# A minibinder against diphosphomevalonate decarboxylase

The starting design is a helical minibinder of 82 residues, modelled against diphosphomevalonate decarboxylase from Bacteroidota. Every structure and binding outcome here comes from computation, and none has been measured.

Target sequence: MMKETADFIFRGINSPVEQAEYTWQSPSNIALVKYWGKKGDQLPANASLSFTLSQCVTTTTVIFGKRGSDRQNLQLFLDGEEQKAFGQKAFSFLDKIRGFQPFLQDYHIQIHTKNSFPHSSGIASSASGMSALALCCMSLEKELNGNVDSDFFYEKASFLARIGSGSASRSVYSKFAMWGQHHEYANGSDLYAIQVPEKEVHKDFHTFRDTILLIDQGKKSVSSTVGHSLLDKHPFRDERYQTANNNITELKHILEKGDIEAFGNLVEQEALMLHALMMSGPESFILMKPNTLAVIEKVRNWRTETGTQLFFTLDAGANVHLLYPESAEPIVLEFIQNELIVYCEDKNYICDNVGEGPQQLMP

Starting design: SDEATRRARELLAEAVDRFDERMDTASEDELYELYEEFLEELQRRFGGEEGFDLDFFFNLLFDIFKAAFFGQSLDVFRRFLR

Predicted complex (target, then binder):
Amino acid sequence: MMKETADFIFRGINSPVEQAEYTWQSPSNIALVKYWGKKGDQLPANASLSFTLSQCVTTTTVIFGKRGSDRQNLQLFLDGEEQKAFGQKAFSFLDKIRGFQPFLQDYHIQIHTKNSFPHSSGIASSASGMSALALCCMSLEKELNGNVDSDFFYEKASFLARIGSGSASRSVYSKFAMWGQHHEYANGSDLYAIQVPEKEVHKDFHTFRDTILLIDQGKKSVSSTVGHSLLDKHPFRDERYQTANNNITELKHILEKGDIEAFGNLVEQEALMLHALMMSGPESFILMKPNTLAVIEKVRNWRTETGTQLFFTLDAGANVHLLYPESAEPIVLEFIQNELIVYCEDKNYICDNVGEGPQQLMP
Amino acid sequence: SDEATRRARELLAEAVDRFDERMDTASEDELYELYEEFLEELQRRFGGEEGFDLDFFFNLLFDIFKAAFFGQSLDVFRRFLR
Repeated sequence: MMKETADFIFRGINSPVEQAEYTWQSPSNIALVKYWGKKGDQLPANASLSFTLSQCVTTTTVIFGKRGSDRQNLQLFLDGEEQKAFGQKAFSFLDKIRGFQPFLQDYHIQIHTKNSFPHSSGIASSASGMSALALCCMSLEKELNGNVDSDFFYEKASFLARIGSGSASRSVYSKFAMWGQHHEYANGSDLYAIQVPEKEVHKDFHTFRDTILLIDQGKKSVSSTVGHSLLDKHPFRDERYQTANNNITELKHILEKGDIEAFGNLVEQEALMLHALMMSGPESFILMKPNTLAVIEKVRNWRTETGTQLFFTLDAGANVHLLYPESAEPIVLEFIQNELIVYCEDKNYICDNVGEGPQQLMP
Repeated sequence: SDEATRRARELLAEAVDRFDERMDTASEDELYELYEEFLEELQRRFGGEEGFDLDFFFNLLFDIFKAAFFGQSLDVFRRFLR
């Protein structure tokens, strides 16, 4: 059942399409059980589980055309302007996946990409960006091979996206996805993500809200390279992995039962553990801002006073993701406008929600 | 080796300082040229070094460049490389 690396090698008719153009819109995702740490070669040290966003997306068009006599066979445009350094990074990614899609070397590749959110927002554009690019590459594979099984299409897109950025593996699936091997998910893999089956997720979580309070628009994020290296020598590394593993088991039952209170407690603990580990490692990093803490305290007090099911999570940064069921949205939005907006940089926030996953826009 | 790692960390600390000095005024092309300068230097000094994790330092350099390109603080890198 579980695929190996060799299962992802393209074996179809290698007769290149003369030219093709594909446009995919792919979402970012928010981890509920956090991925932090690698066990070599871009493989996860612990299983992670996320939901896919709806509004925070990257739209990427890839044009596959004739190779010219020019040595340059890759161009990347970000918001309409050519970017040589990001093009070089995209080339490195395409080179790494060439063994799985050897037909890529037969084309001049032109990438046009844009985000629905500001580059400085702290929202993880590598997840939406890499997954959108991988999906465009899979569209060409599908055209060359004639017909590709839909499940395999997304499974290979996840595998390719992982090579570019680990969390991008989860962005190819709607709603809830997990990445890594875990005993509760027989089909789980370190090589690619899987969708948490929609029927195993209570309907109240299908419409869950994520309102992102922009406390600090990207000024103090920890880079992926730095973040993963910090855990490798952390004195609590093994406990982190065990806790994450146990939390996947708990979250599976929570999602099945629709237990929003248990969901909130688990995701807040995961977020705070991530930050506690950042603060307590060999290199100490404090990523929260005073306003991050003020928001957390106000959310917890307001939840106690009103009984409203409002919770938070955090990524490796200062911004706060407010998580709540659709039924609470009117009262939560009022609370944000009246009490929390003063803590946001320029009073900015983004209303997002559990999303339907990537969508092919063209053809 | 420990010595190669120390020297690579010193090189990237220099890169952080150079990017920090230039990031507010340099064009995108000038930031790219600075990135290429350090990329070539990493390869030249450490490209044949046994037991050295060259890929880690290539990825770290790109992360420094990306932070500078988007006008983000480089302090996390400076502290990490200290």

The binder's helix 3 runs through the middle of the interface. Its Phe62, Phe65, Lys66, Phe69 and Phe70 gather around target Phe86, while its Phe56, Leu60 and Asp63 meet target Thr225. On one flank, helix 2 lies beside target Lys84, Ala85 and Gln88. On the other, helix 4 covers target Val222, Val226, Leu230 and Phe285.

Each variant is built on and compared with the working design, meaning the best design so far.

## Helix 3 against target Thr225 and Phe86

The first variant combines F56S and Q72H. Binder Phe56 rests against target Thr225 and Ser229, and Gln72, in a binder loop, touches target Gly218. The pair is predicted to be strongly unfavorable for binding. The variant cannot be placed reliably on the target, so its contacts are unknown. Losing the aromatic ring may matter, but the two substitutions cannot be separated here.

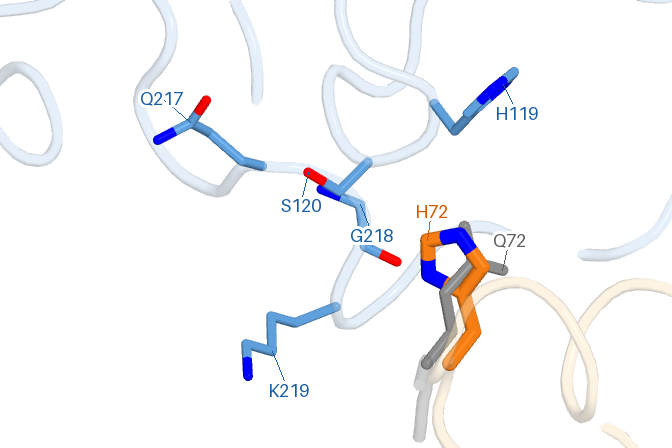
Q72H is laid onto the working design's pose near target His119, Gly218 and Lys219, with the old side chain gray, the new one orange and target residues blue. In every panel, a dashed line is a polar contact in that particular model; only those that persist from model to model count as bonds in the text.

The next variant, F56R, changes only the ring lying on target Thr225 and Ser229. If it is introduced, binding is expected to weaken sharply. No dependable bound arrangement emerges. Arginine is large, but its flexible, charged side chain is probably a poor replacement for a flat, nonpolar surface.

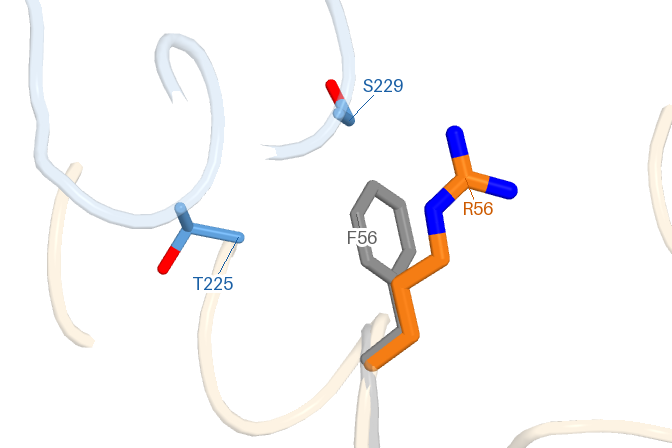
F56R is overlaid on the working design's pose beside target Thr225 and Ser229.

One helical turn along, L60F replaces the binder leucine that touches target Thr225. Predicted binding trails far behind that of the working design, and the variant's position on the target is uncertain. Both residues are hydrophobic, so the likely difficulty is the bulk or shape of the ring.

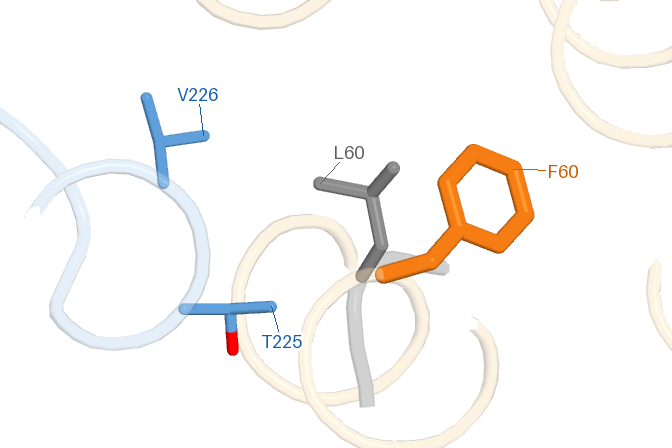
L60F is superimposed on the working design's pose near target Thr225 and Val226.

F62Y and F69L together alter two binder rings that contact target Phe86, with Phe62 also lying against target Lys89. Calculations indicate that the pair disfavors complex formation. The modelled complex is too uncertain to read contacts from. Burying a new hydroxyl at position 62 could be costly, as could losing ring surface at 69, and either might account for the result.

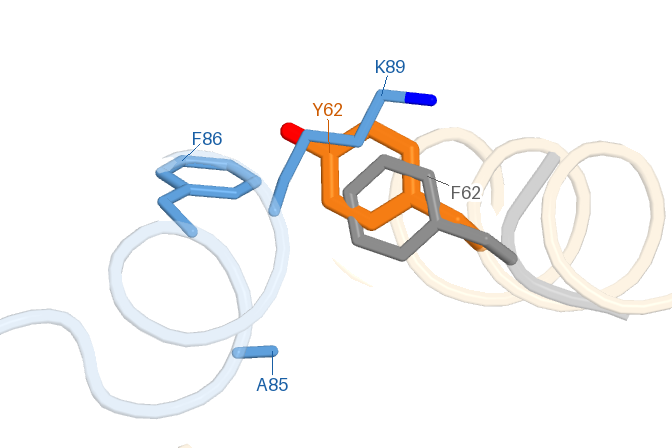
F62Y is shown with target Ala85, Phe86 and Lys89.

L60S puts a small polar residue in place of the leucine next to target Thr225. The substitution is computed to be unfavorable for binding and yields no trustworthy placement. Since both serine and phenylalanine fall short, binder position 60 seems to suit a medium-sized aliphatic side chain.

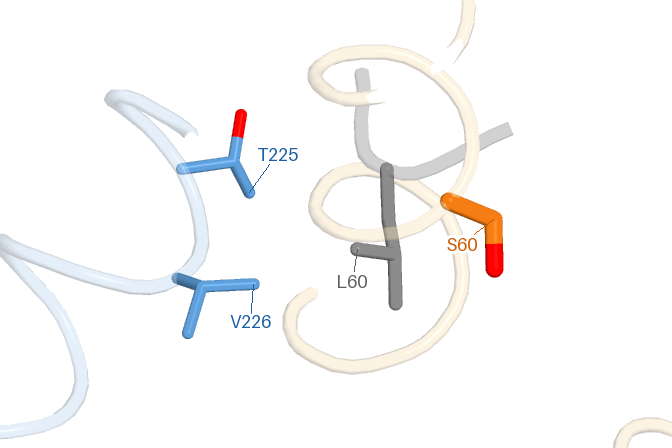
L60S is laid onto the working design's pose by target Thr225 and Val226.

F56A trims the binder side chain covering target Thr225 and Ser229 to a methyl group. With this change, modelled binding weakens greatly, and no clear binding mode is found. Alanine suits helices and carries no charge, so the simplest reading of all the position 56 variants is that the ring's packing matters.

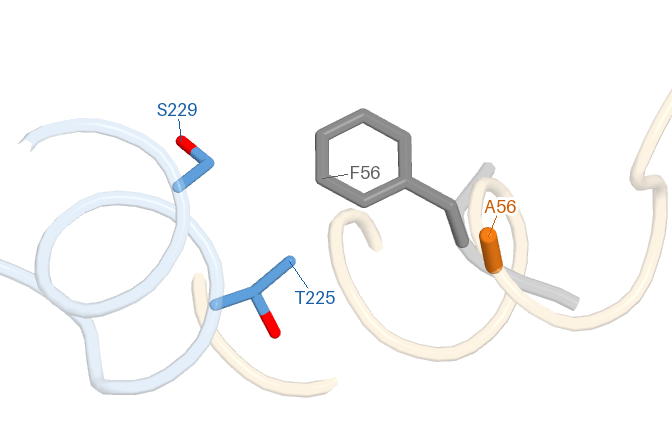
F56A is overlaid on the working design's pose next to target Thr225 and Ser229.

F62M exchanges the binder ring against target Phe86 and Lys89 for a flexible hydrophobic chain. Predicted binding falls behind that of the working design. The new contacts cannot be assigned, but the result suggests that hydrophobicity alone is not enough here.

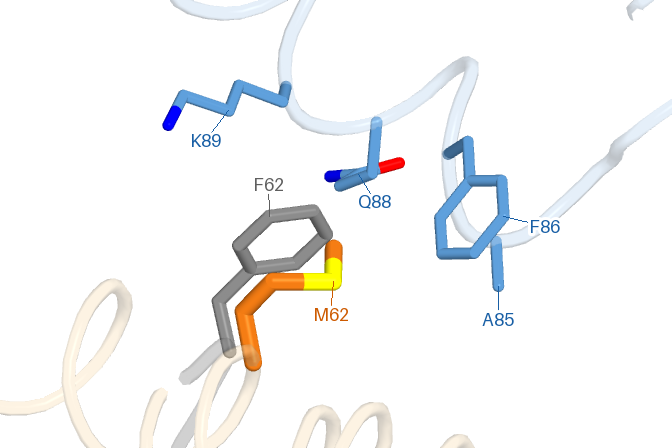
F62M appears with target Ala85, Phe86, Gln88 and Lys89.

F69P replaces another neighbor of target Phe86, near the end of binder helix 3. The calculations indicate that it disfavors the complex, and they settle on no reliable pose. Proline removes the aromatic ring and lacks the backbone NH used in helical hydrogen bonds, so both packing and helix shape may suffer.

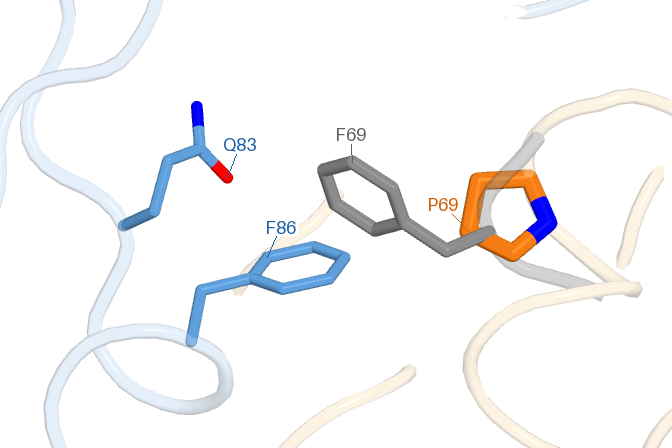
F69P is superimposed on the working design's pose near target Gln83 and Phe86.

F62E introduces a negative charge where the binder's ring meets target Phe86 and Lys89. It is predicted to be unfavorable for binding. Pairing with Lys89 might seem plausible, but there is no dependable structure to support it. The position 62 variants together suggest a preference for a plain phenyl ring, which can lie against both Phe86 and the lysine's hydrocarbon stem. The starting sequence remains the working design.

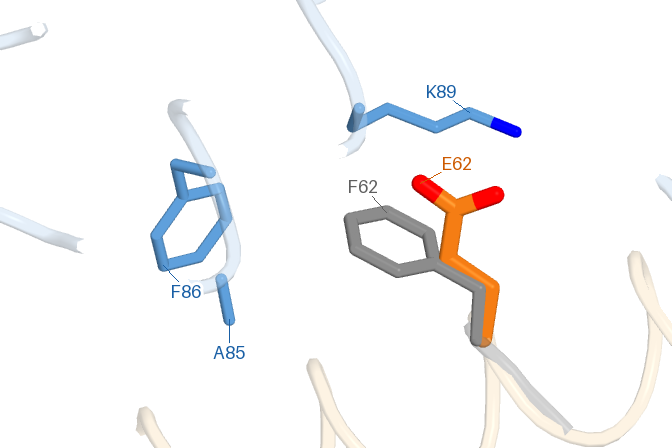
F62E is laid onto the working design's pose beside target Ala85, Phe86 and Lys89.

K66E reverses the charge of a helix 3 residue that leans on target Phe86. If it is introduced, binding is expected to improve greatly. Glu66 keeps the Phe86 contact and forms a salt bridge with target Lys220, while binder Phe62 gains contact with target Ala85. The old lysine probably put like charges near each other, whereas glutamate supplies an attraction. K66E enters the working design.

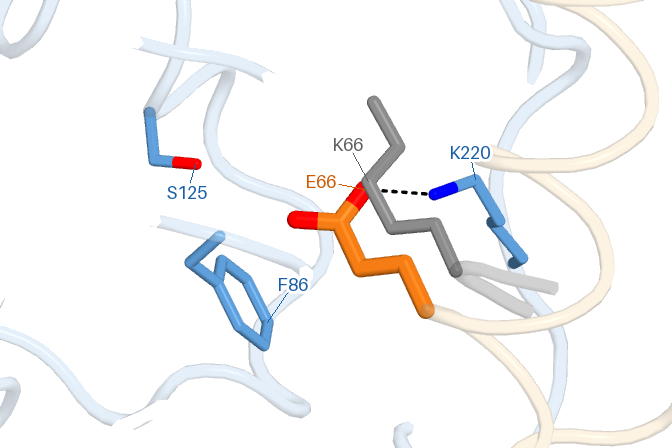
K66E is shown with target Phe86, Ser125 and Lys220.

## The start of helix 3 and the flanking helices

L54E changes a leucine early in binder helix 3 that has no consistent contact with the target. Predicted binding resembles that of the working design. Glu54 makes no lasting contact either, which probably explains why so large a chemical change matters so little. The substitution is not carried forward.

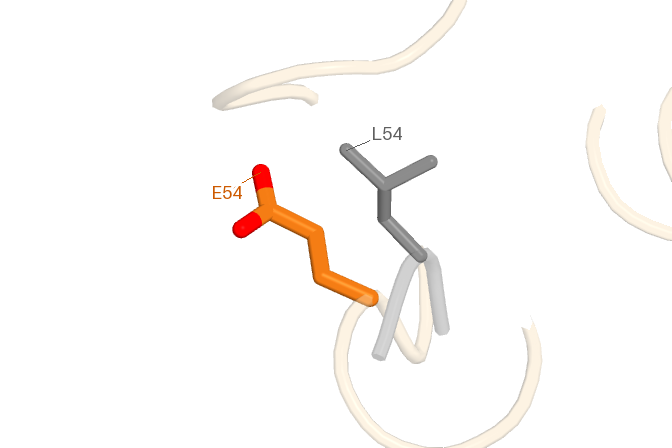
L54E is shown with no target residue close enough to draw.

Y35F and V76I alter both flanks at once. Binder Tyr35, in helix 2, touches target Ala85, and binder Val76, in helix 4, sits against target Phe285. Calculations indicate that the pair favors complex formation. Both new residues keep the same partners, and the added contacts appear in helix 3: binder Asp55 forms a salt bridge with target Lys96, and binder Phe58 meets target Lys89 and Ser92. Removing a hydroxyl and adding a carbon may adjust how the binder sits, but the local contacts do not explain the gain, and neither substitution can be credited alone. Both join the working design.

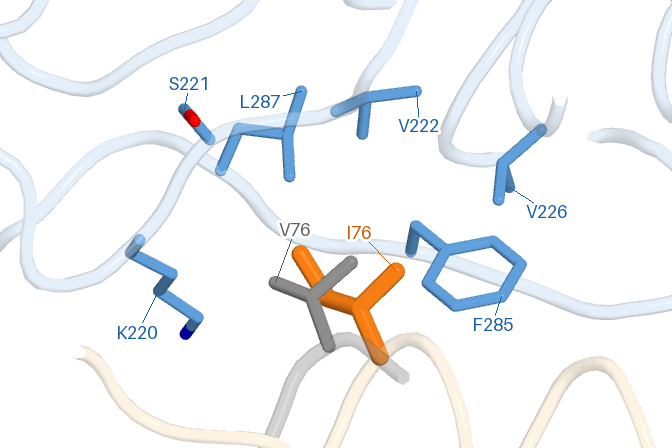
V76I is shown among target residues including Val222, Val226, Phe285 and Leu287.

Y32S shrinks a helix 2 tyrosine that lies against target Lys84 and Ala85 and hydrogen-bonds to target Gln88. The substitution is predicted to be favorable for binding. Ser32 trades those interactions for a hydrogen bond to the backbone of Ala85. Binder Phe35 now reaches target Gln88, and target His119 gains packing from binder Glu66 and a hydrogen bond from binder Gln72, although binder Phe62 loses touch with Ala85. The smaller side chain may let the binder settle into a better overall fit. Y32S is kept.

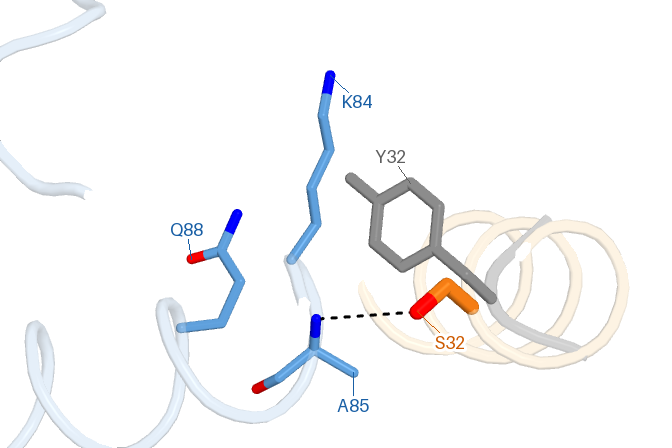
Y32S appears beside target Lys84, Ala85 and Gln88.

## The whole interface

The best design overall carries Y32S, Y35F, K66E and V76I. Its predicted binding is far better than that of the starting design, and its interface is modelled with confidence.

Final design: SDEATRRARELLAEAVDRFDERMDTASEDELSELFEEFLEELQRRFGGEEGFDLDFFFNLLFDIFEAAFFGQSLDIFRRFLR

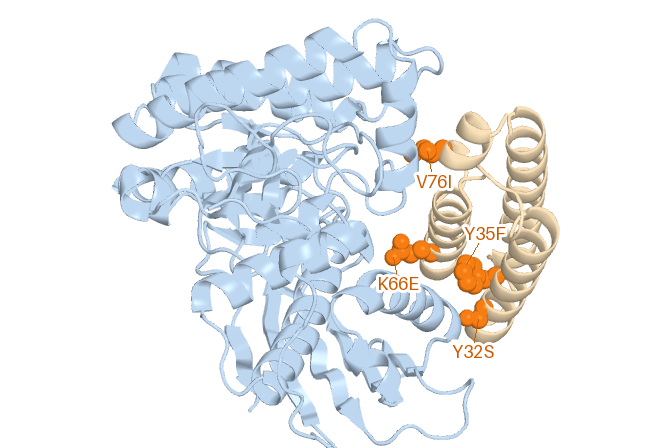
The final complex is shown with the target pale blue, the binder pale orange and the side chains that differ from the start as orange spheres.

The predictions favor an aromatic face on binder helix 3, with phenylalanine at 56 against target Thr225 and Ser229, and at 62 and 69 around target Phe86. They also favor glutamate at 66, within reach of target Lys220, and leucine at 60, even though it is not among the final design's direct contacts. Binder Asp63, Phe65, Phe70, Phe77 and Phe80 contribute further contacts, but no variant tests them.

On the flanks, the predictions favor a small hydrogen-bonding residue at 32 near the backbone of target Ala85. Phenylalanine at 35 and isoleucine at 76 are supported only as a pair.

The changes they discourage are shrinking or charging position 56, making 60 aromatic or small and polar, replacing the ring at 62 with a flexible or acidic chain, putting proline at 69, and leaving lysine at 66.